# A nanobody against the sheet face of a bacterial HMA domain

A phenylalanine, the penultimate residue of the target sequence, is the most distinctive feature of this site on a bacterial HMA domain-containing protein. The binder is a 123-residue nanobody, numbered sequentially rather than by an antibody scheme. All structures and binding effects described here are computed, not measured.

Target: MTKVVLSVPAIDCEHCEHAVTTALHPLAGVQSVKVDIEAKLVHLEFDEGQLSLAKVKSVLAEEDYPVESVATFR

Starting nanobody: QVQLVESGGGLVQAGGSLRLSCAASGRTIDFYIMAWFRQAPGKEREFVAAVVGRSITVYADSVKGRFTISRDNAKNTVFLQMNSLKPEDTAVYYCAALPPLGDGDVSDGPAYWGQGTQVTVSS

In silico complex, binder last:
Amino acid sequence: MTKVVLSVPAIDCEHCEHAVTTALHPLAGVQSVKVDIEAKLVHLEFDEGQLSLAKVKSVLAEEDYPVESVATFR
Amino acid sequence: QVQLVESGGGLVQAGGSLRLSCAASGRTIDFYIMAWFRQAPGKEREFVAAVVGRSITVYADSVKGRFTISRDNAKNTVFLQMNSLKPEDTAVYYCAALPPLGDGDVSDGPAYWGQGTQVTVSS
Repeated sequence: MTKVVLSVPAIDCEHCEHAVTTALHPLAGVQSVKVDIEAKLVHLEFDEGQLSLAKVKSVLAEEDYPVESVATFR
Repeated sequence: QVQLVESGGGLVQAGGSLRLSCAASGRTIDFYIMAWFRQAPGKEREFVAAVVGRSITVYADSVKGRFTISRDNAKNTVFLQMNSLKPEDTAVYYCAALPPLGDGDVSDGPAYWGQGTQVTVSS
């Protein structure tokens, strides 16, 4: 299981949190999504065999939540 | 410059519990990713757990559900509660302070390291 924390500066409220989780949860391979609104971070765990990080970034960017940086925990 | 001192290691029987502490000095740990790594003899150092920002915790699959990382910013201290310990958890455990969130694998980035504390789990 791939574990990442995404920096997403556009997150500033519960609507942003809902938009992010709604965009990511349906993607095949997503195991969990957690948003820290105050820190503007998204904790994502997913199966890299089914979902690429590039696709995650693309989905979020299309929703106006571009990812600034990605920390990977292996 | 951050200085990290681990404590709480020791010998415990399988199924037991230990609580590790990591006391930080020099700077507050508020802005660092605080993490635990471990290294068994003859093996590469591996990621165990991290706390990111205020509320995000990340665990290696091998310890998820058994270990809990937490931080107490007022005491400038990080903890690792280890329950249901197994012989394969035997290792030197290192506390690490990693730079603020950036791109890449956190285990490859610059870090401040403690000296390590030995955890030995007997069967």

Initially, binder F47, A50, V52, V58 and V106 surround that phenylalanine, target F73. CDR2 lies across the target's sheet, while CDR3 forms backbone hydrogen bonds with target V70 and T72. Each round modifies the parent, the best design so far.

## The CDR3 backbone and the CDR2 face

Round 1 substitutes G to D at position 104 in CDR3 and is predicted to diminish binding. The glycine's backbone bonds to target V70 and T72 disappear, and neighboring binder D103 also loses its contacts. Aspartate may restrict a conformation that glycine adopts easily.

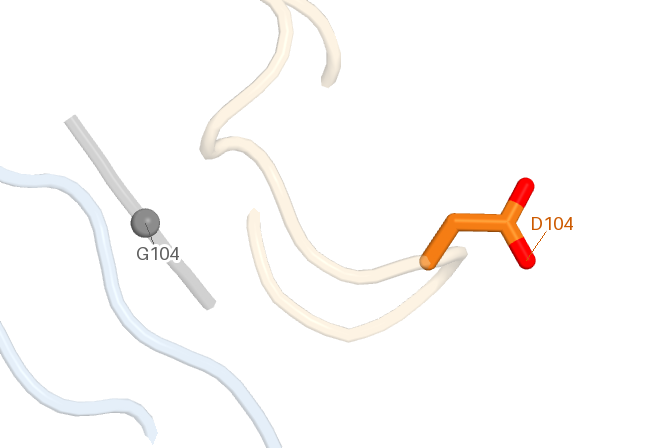
G to D at position 104, with no target residue near enough to draw; close-ups show old side chains in gray, new ones in orange and target residues in blue. Throughout, dashed lines are the polar contacts of just the one model drawn; the text goes by what most predictions agree on, which may be fewer bonds.

Round 2 pairs V to Y at position 58 with L to W at position 101, and ranks far lower. The valine packs against target K3, H43 and F73, and the leucine against V5, S7 and A71. The variant cannot be placed reliably, so crowding by the aromatic rings is only a conjecture.

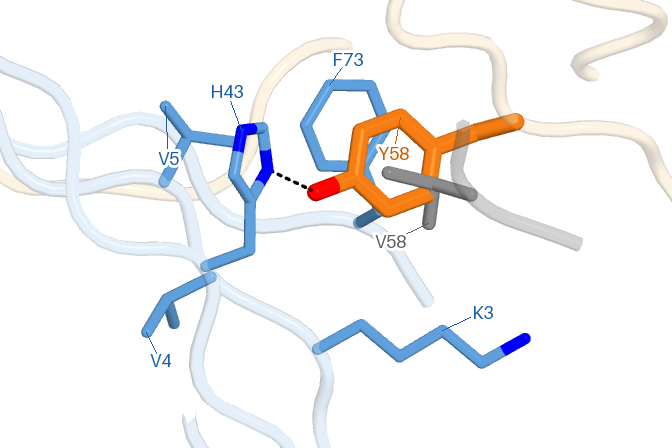
V to Y at position 58, with target K3, V5, H43 and F73.

In round 3, T to S at position 57 and D to N at position 105 are strongly disfavored by the calculation. In the parent, the threonine grazes target H43 and the aspartate rests against R74. Losing a negative charge beside arginine could matter, but no dependable model of the complex emerges.

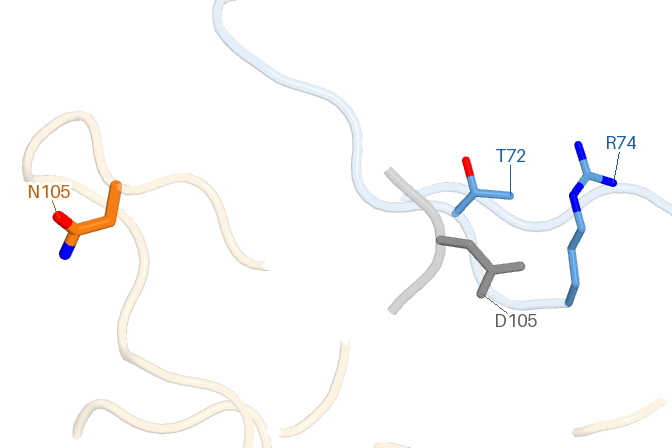
D to N at position 105, with target T72 and R74.

Round 4, V to I at position 52 with S to Q at position 55, is expected to reduce affinity sharply. The valine sits against target V5 and F73, and the serine hydrogen bonds to K34 and D36. Both replacements need more room, though the uncertain binding mode leaves the cause open.

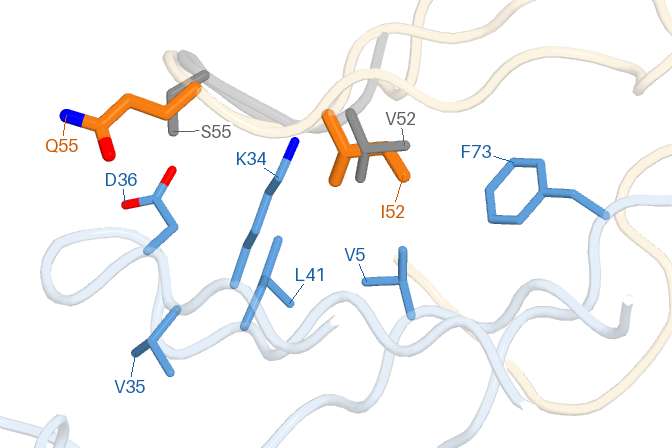
V to I at position 52 and S to Q at position 55, with target V5, K34, D36 and F73.

## CDR3 and its flanks

Round 5 combines G to R at position 102 with P to A at position 110 and is predicted to boost binding. The glycine only skims target S69 to A71, the proline makes no lasting contact, and neither replacement engages the target. Binder I33 now reaches F73 and binder L101 gains a backbone bond to S69, while D103 loses its contacts. The benefit may come from loop shape. Both substitutions enter the parent.

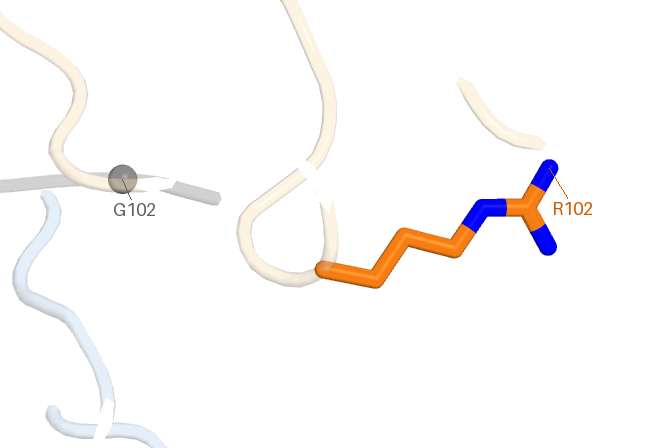
G to R at position 102, with no target residue in drawing range.

With G to L at position 109, round 6 ranks lower. Neither residue holds a target contact, but binder I33 leaves F73 and L101 stops packing against S69. Any effect is probably indirect.

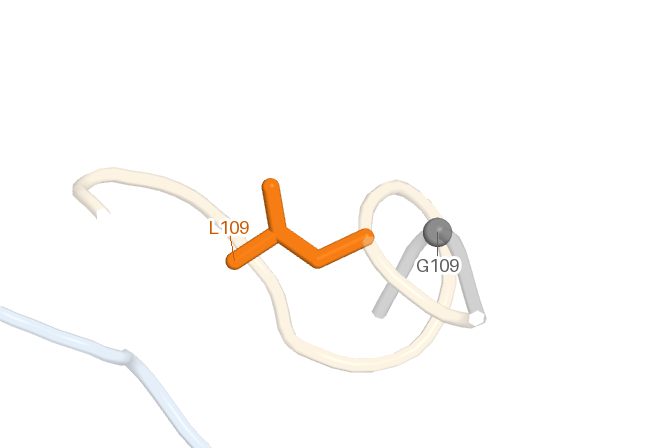
G to L at position 109, with no target residue nearby.

Round 7 makes Y to I at position 59 and G to N at position 104, a pair predicted to be damaging. Both positions lie at the margin of contact before and after. Binder D105 gains a salt bridge to target R74, but D105 and V106 lose their bonds to the V70 backbone, suggesting weaker strand pairing.

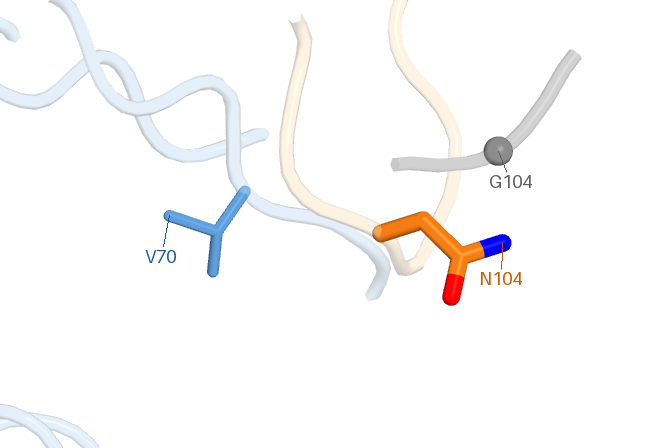
G to N at position 104, with target V70.

## The sheet face and its edge strand

Round 8, V to L at position 58 alone, is predicted to diminish binding greatly. Leucine keeps target H43 and F73 and trades K3 for V5. Hydrophobicity is thus not enough, and the compact, β-branched shape of valine probably fits this spot better.

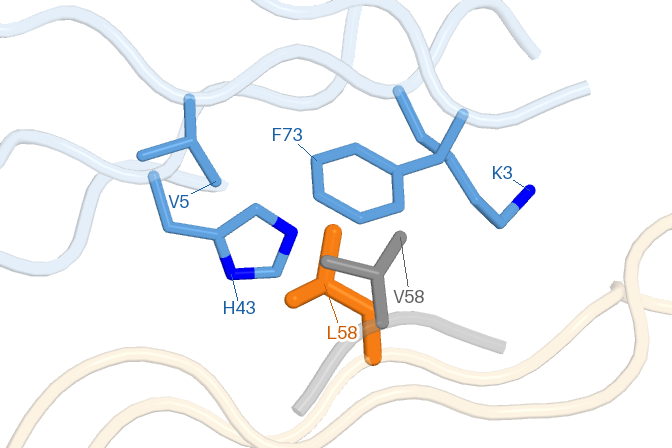
V to L at position 58, with target K3, V5, H43 and F73.

In round 9, L to V at position 101 and G to D at position 104 rank far below the parent. The shorter valine retains target S69, V70 and A71 but loses V5 and the backbone bond to S69. The aspartate merely brushes V70, to which binder D105 and V106 no longer bond. Packing and strand pairing both appear to suffer.

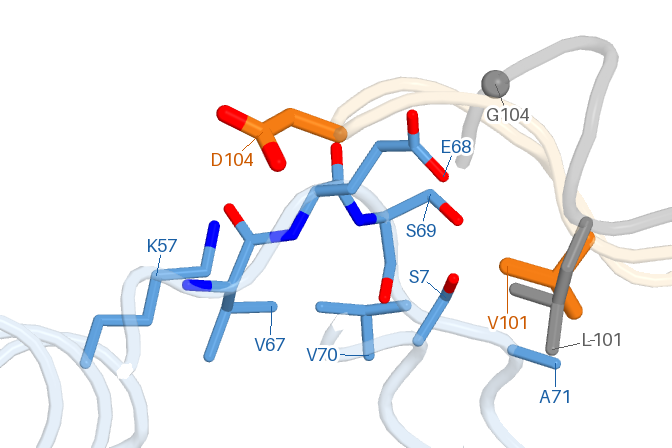
L to V at position 101 and G to D at position 104, with target S7, S69, V70 and A71.

Round 10 substitutes P to E at position 100 and is expected to enhance affinity. Neither residue contacts the target steadily. Binder R54 and S55 gain backbone bonds to target D36, and S55 another to K34, while some CDR3 bonds and the I33 contact lapse. Binder G104 again pairs with V70 and T72. Removing proline may let the loop settle differently, and E100 is carried forward.

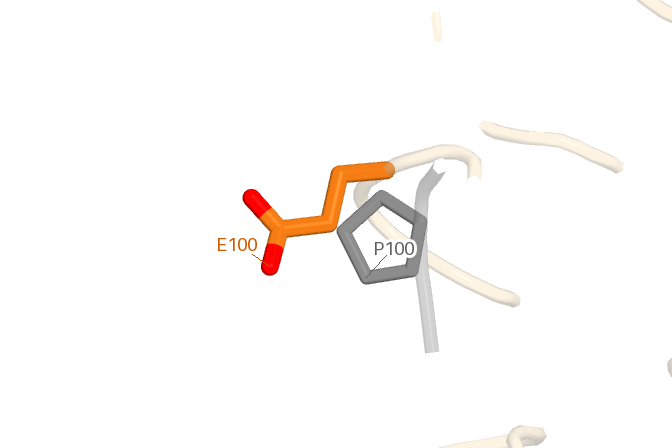
P to E at position 100, with no target residue close enough to show.

Round 11, L to R at position 101 with G to I at position 104, is disfavored by the calculation. Arginine gives up leucine's packing on target V5 and S69 to A71 for hydrogen bonds to S7 and the A39 backbone. Isoleucine preserves the strand pairing and adds contact with A71. The new bonds may not repay the lost packing, though either substitution could be responsible.

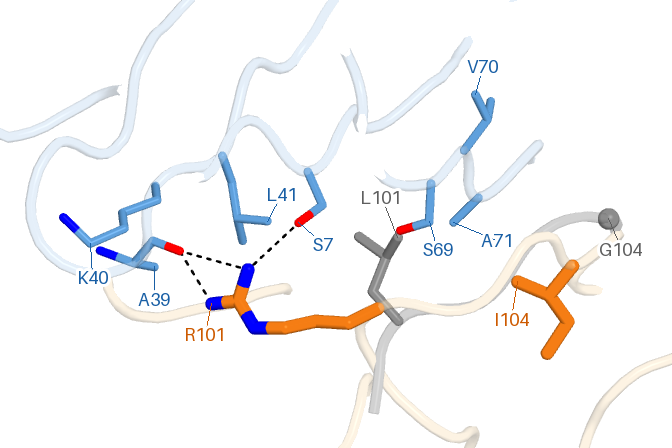
L to R at position 101 and G to I at position 104, with target S7, A39, V70 and A71.

Round 12 joins D to F at position 103 with V to I at position 106 and ranks lower. Isoleucine reproduces valine's contacts with target T72 and F73. Phenylalanine loses the aspartate's packing on S69 and its bond to the V70 backbone, making it the likelier cause.

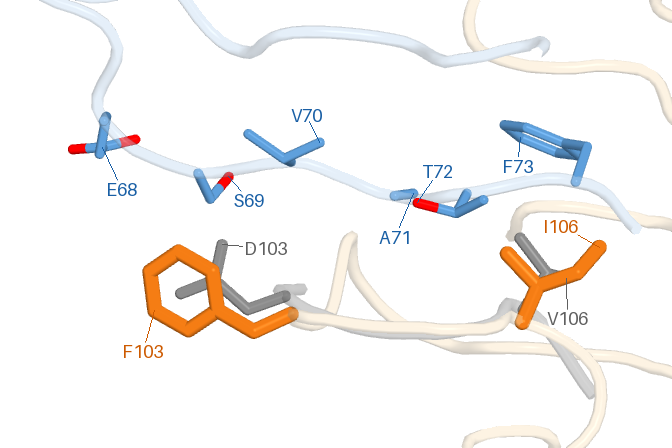
D to F at position 103 and V to I at position 106, with target S69, V70, T72 and F73.

In round 13, I to V at position 29 and G to L at position 109 are predicted to be tolerated, ranking about level with the parent. Neither position engages the target. Binder Y32, I33 and Y59 gain contacts, while R54 and S55 lose backbone bonds. The parent stays unchanged.

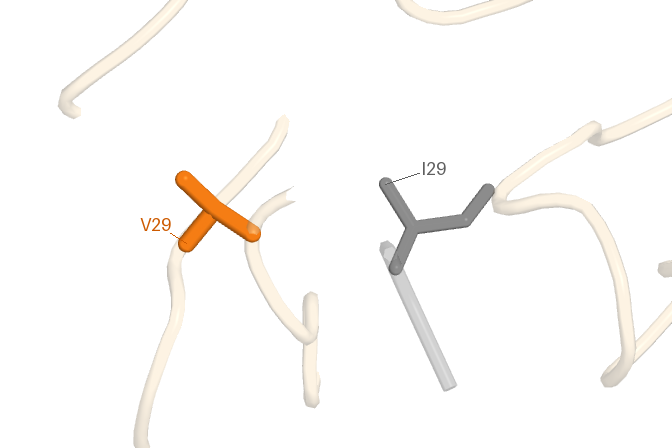
I to V at position 29, with no target residue in range.

Round 14 makes V to T at position 58 and L to W at position 101, and is predicted to be highly damaging. Threonine hydrogen bonds to target H43 but loses K3. Tryptophan spreads onto S7 and L41 and bonds to S69, while binder I56 leaves V5 and S55 loses its backbone bonds. The added contacts may come at the expense of CDR2's fit.

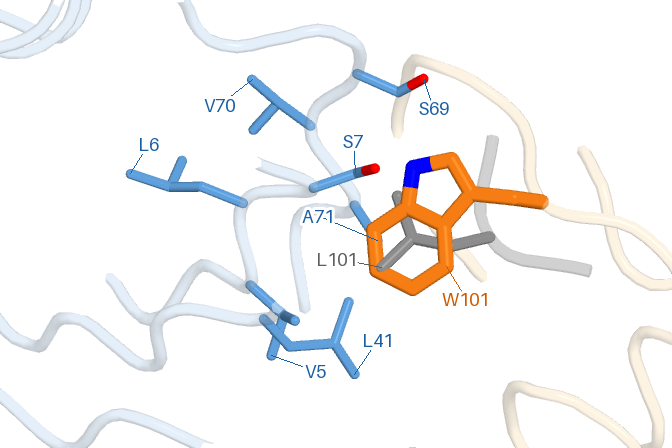
L to W at position 101, with target V5, S7, L41, S69 and A71.

Round 15, G to S at position 104, is expected to reduce affinity. The backbone bonds to target V70 and T72 persist, so contacts do not explain the result. As in round 1, glycine's conformational freedom may be what counts.

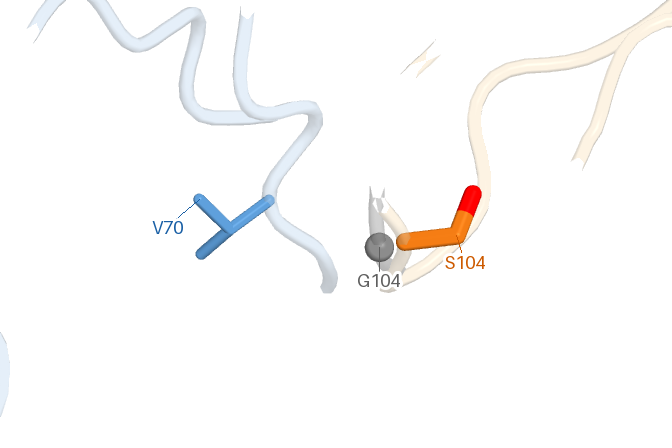
G to S at position 104, with target V70.

## The acidic rim and the surroundings of F73

Round 16 pairs Y to I at position 32 with R to N at position 54 and is predicted to be advantageous. Isoleucine packs against target L41, where tyrosine has no stable contact. Asparagine keeps the backbone bond to D36 and replaces the salt bridge to E38 with a hydrogen bond, while binder I33 regains F73. Added nonpolar contact is a plausible source of the gain, but the substitutions are not tested separately. Both join the parent.

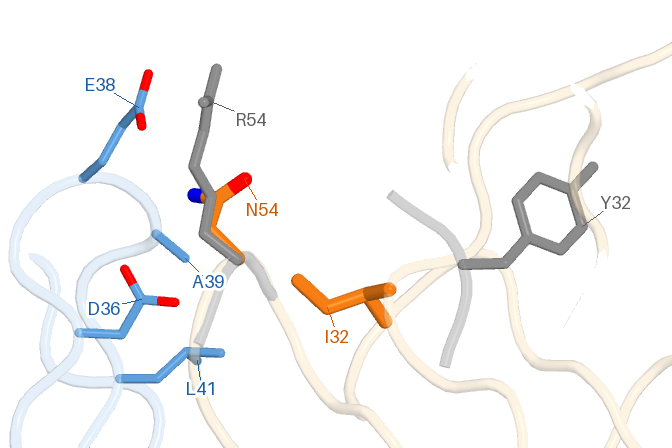
Y to I at position 32 and R to N at position 54, with target D36, E38, A39 and L41.

In round 17, A to V at position 50 and G to N at position 104 rank much lower. The alanine lies against target F73 and the glycine pairs with V70 and T72. Either spot may be unable to take a larger residue, but the variant's placement is too uncertain to tell.

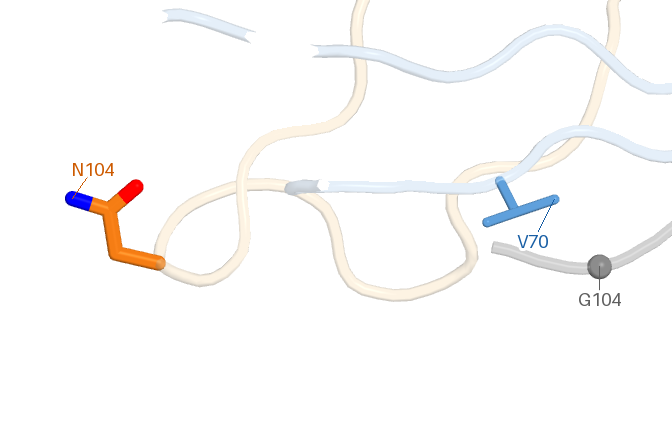
G to N at position 104, with target V70.

Round 18, D to F at position 103 with G to P at position 104, is heavily disfavored by the calculation. The nanobody adopts a different pose. Binder F103 leaves target S69 and V70 to pair with T72 and R74 and pack on F73, while proline just reaches R74. Proline has no backbone NH, which probably disrupts the pairing that glycine provides.

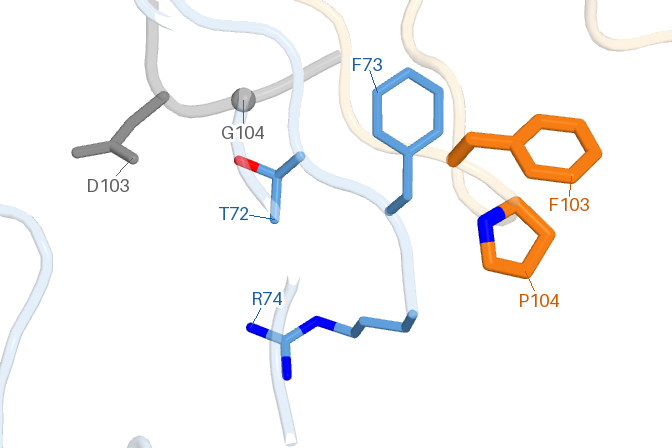
D to F at position 103 and G to P at position 104, with target T72, F73 and R74.

Round 19 substitutes Y to D at position 59 and is predicted to diminish binding severely. The backbone bond to target K3 survives, while binder I56 loses L41 and L101 gains S7. These shifts hardly explain so large an effect; the tyrosine may help support CDR2.

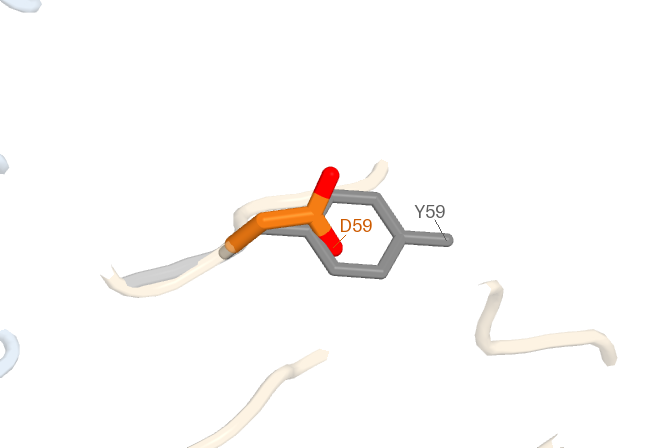
Y to D at position 59, with no target residue near enough to draw.

## The interface as a whole

The best design comes from round 16 and carries I32, N54, E100, R102 and A110. It ranks far above the start, and its interface is predicted with confidence.

Final nanobody: QVQLVESGGGLVQAGGSLRLSCAASGRTIDFIIMAWFRQAPGKEREFVAAVVGNSITVYADSVKGRFTISRDNAKNTVFLQMNSLKPEDTAVYYCAALPELRDGDVSDGAAYWGQGTQVTVSS

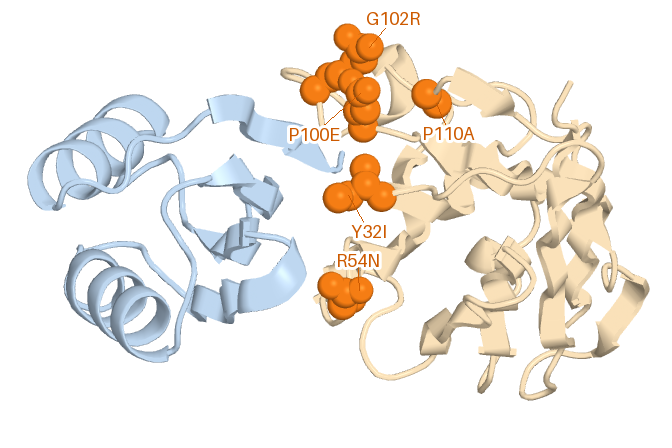
The final complex, with the target in pale blue, the binder in pale orange and side chains that differ from the start as orange spheres.

The predictions favor a close-fitting nonpolar surface over target F73, V5 and L41, supplied by binder I32, I33, F47, A50, V52, I56, V58, L101 and V106. Valine at position 58 has direct support, since even leucine ranks far lower. Leucine at 101 outranks every alternative tried, although those always accompany another substitution.

Along the target's edge strand, the calculation favors backbone pairing through binder G104 and V106, with D103 bonding to V70 and D105 facing R74. At the rim, small polar N54 and S55 meet target D36 and E38 without needing a salt bridge, and binder D61 pairs with target K3. Designs lacking the prolines at 100 and 110 rank higher, although the latter change comes only together with R102.

The modelled results argue against any side chain at 104, aspartate in place of Y59 and, less certainly, extra bulk against the sheet or phenylalanine at 103.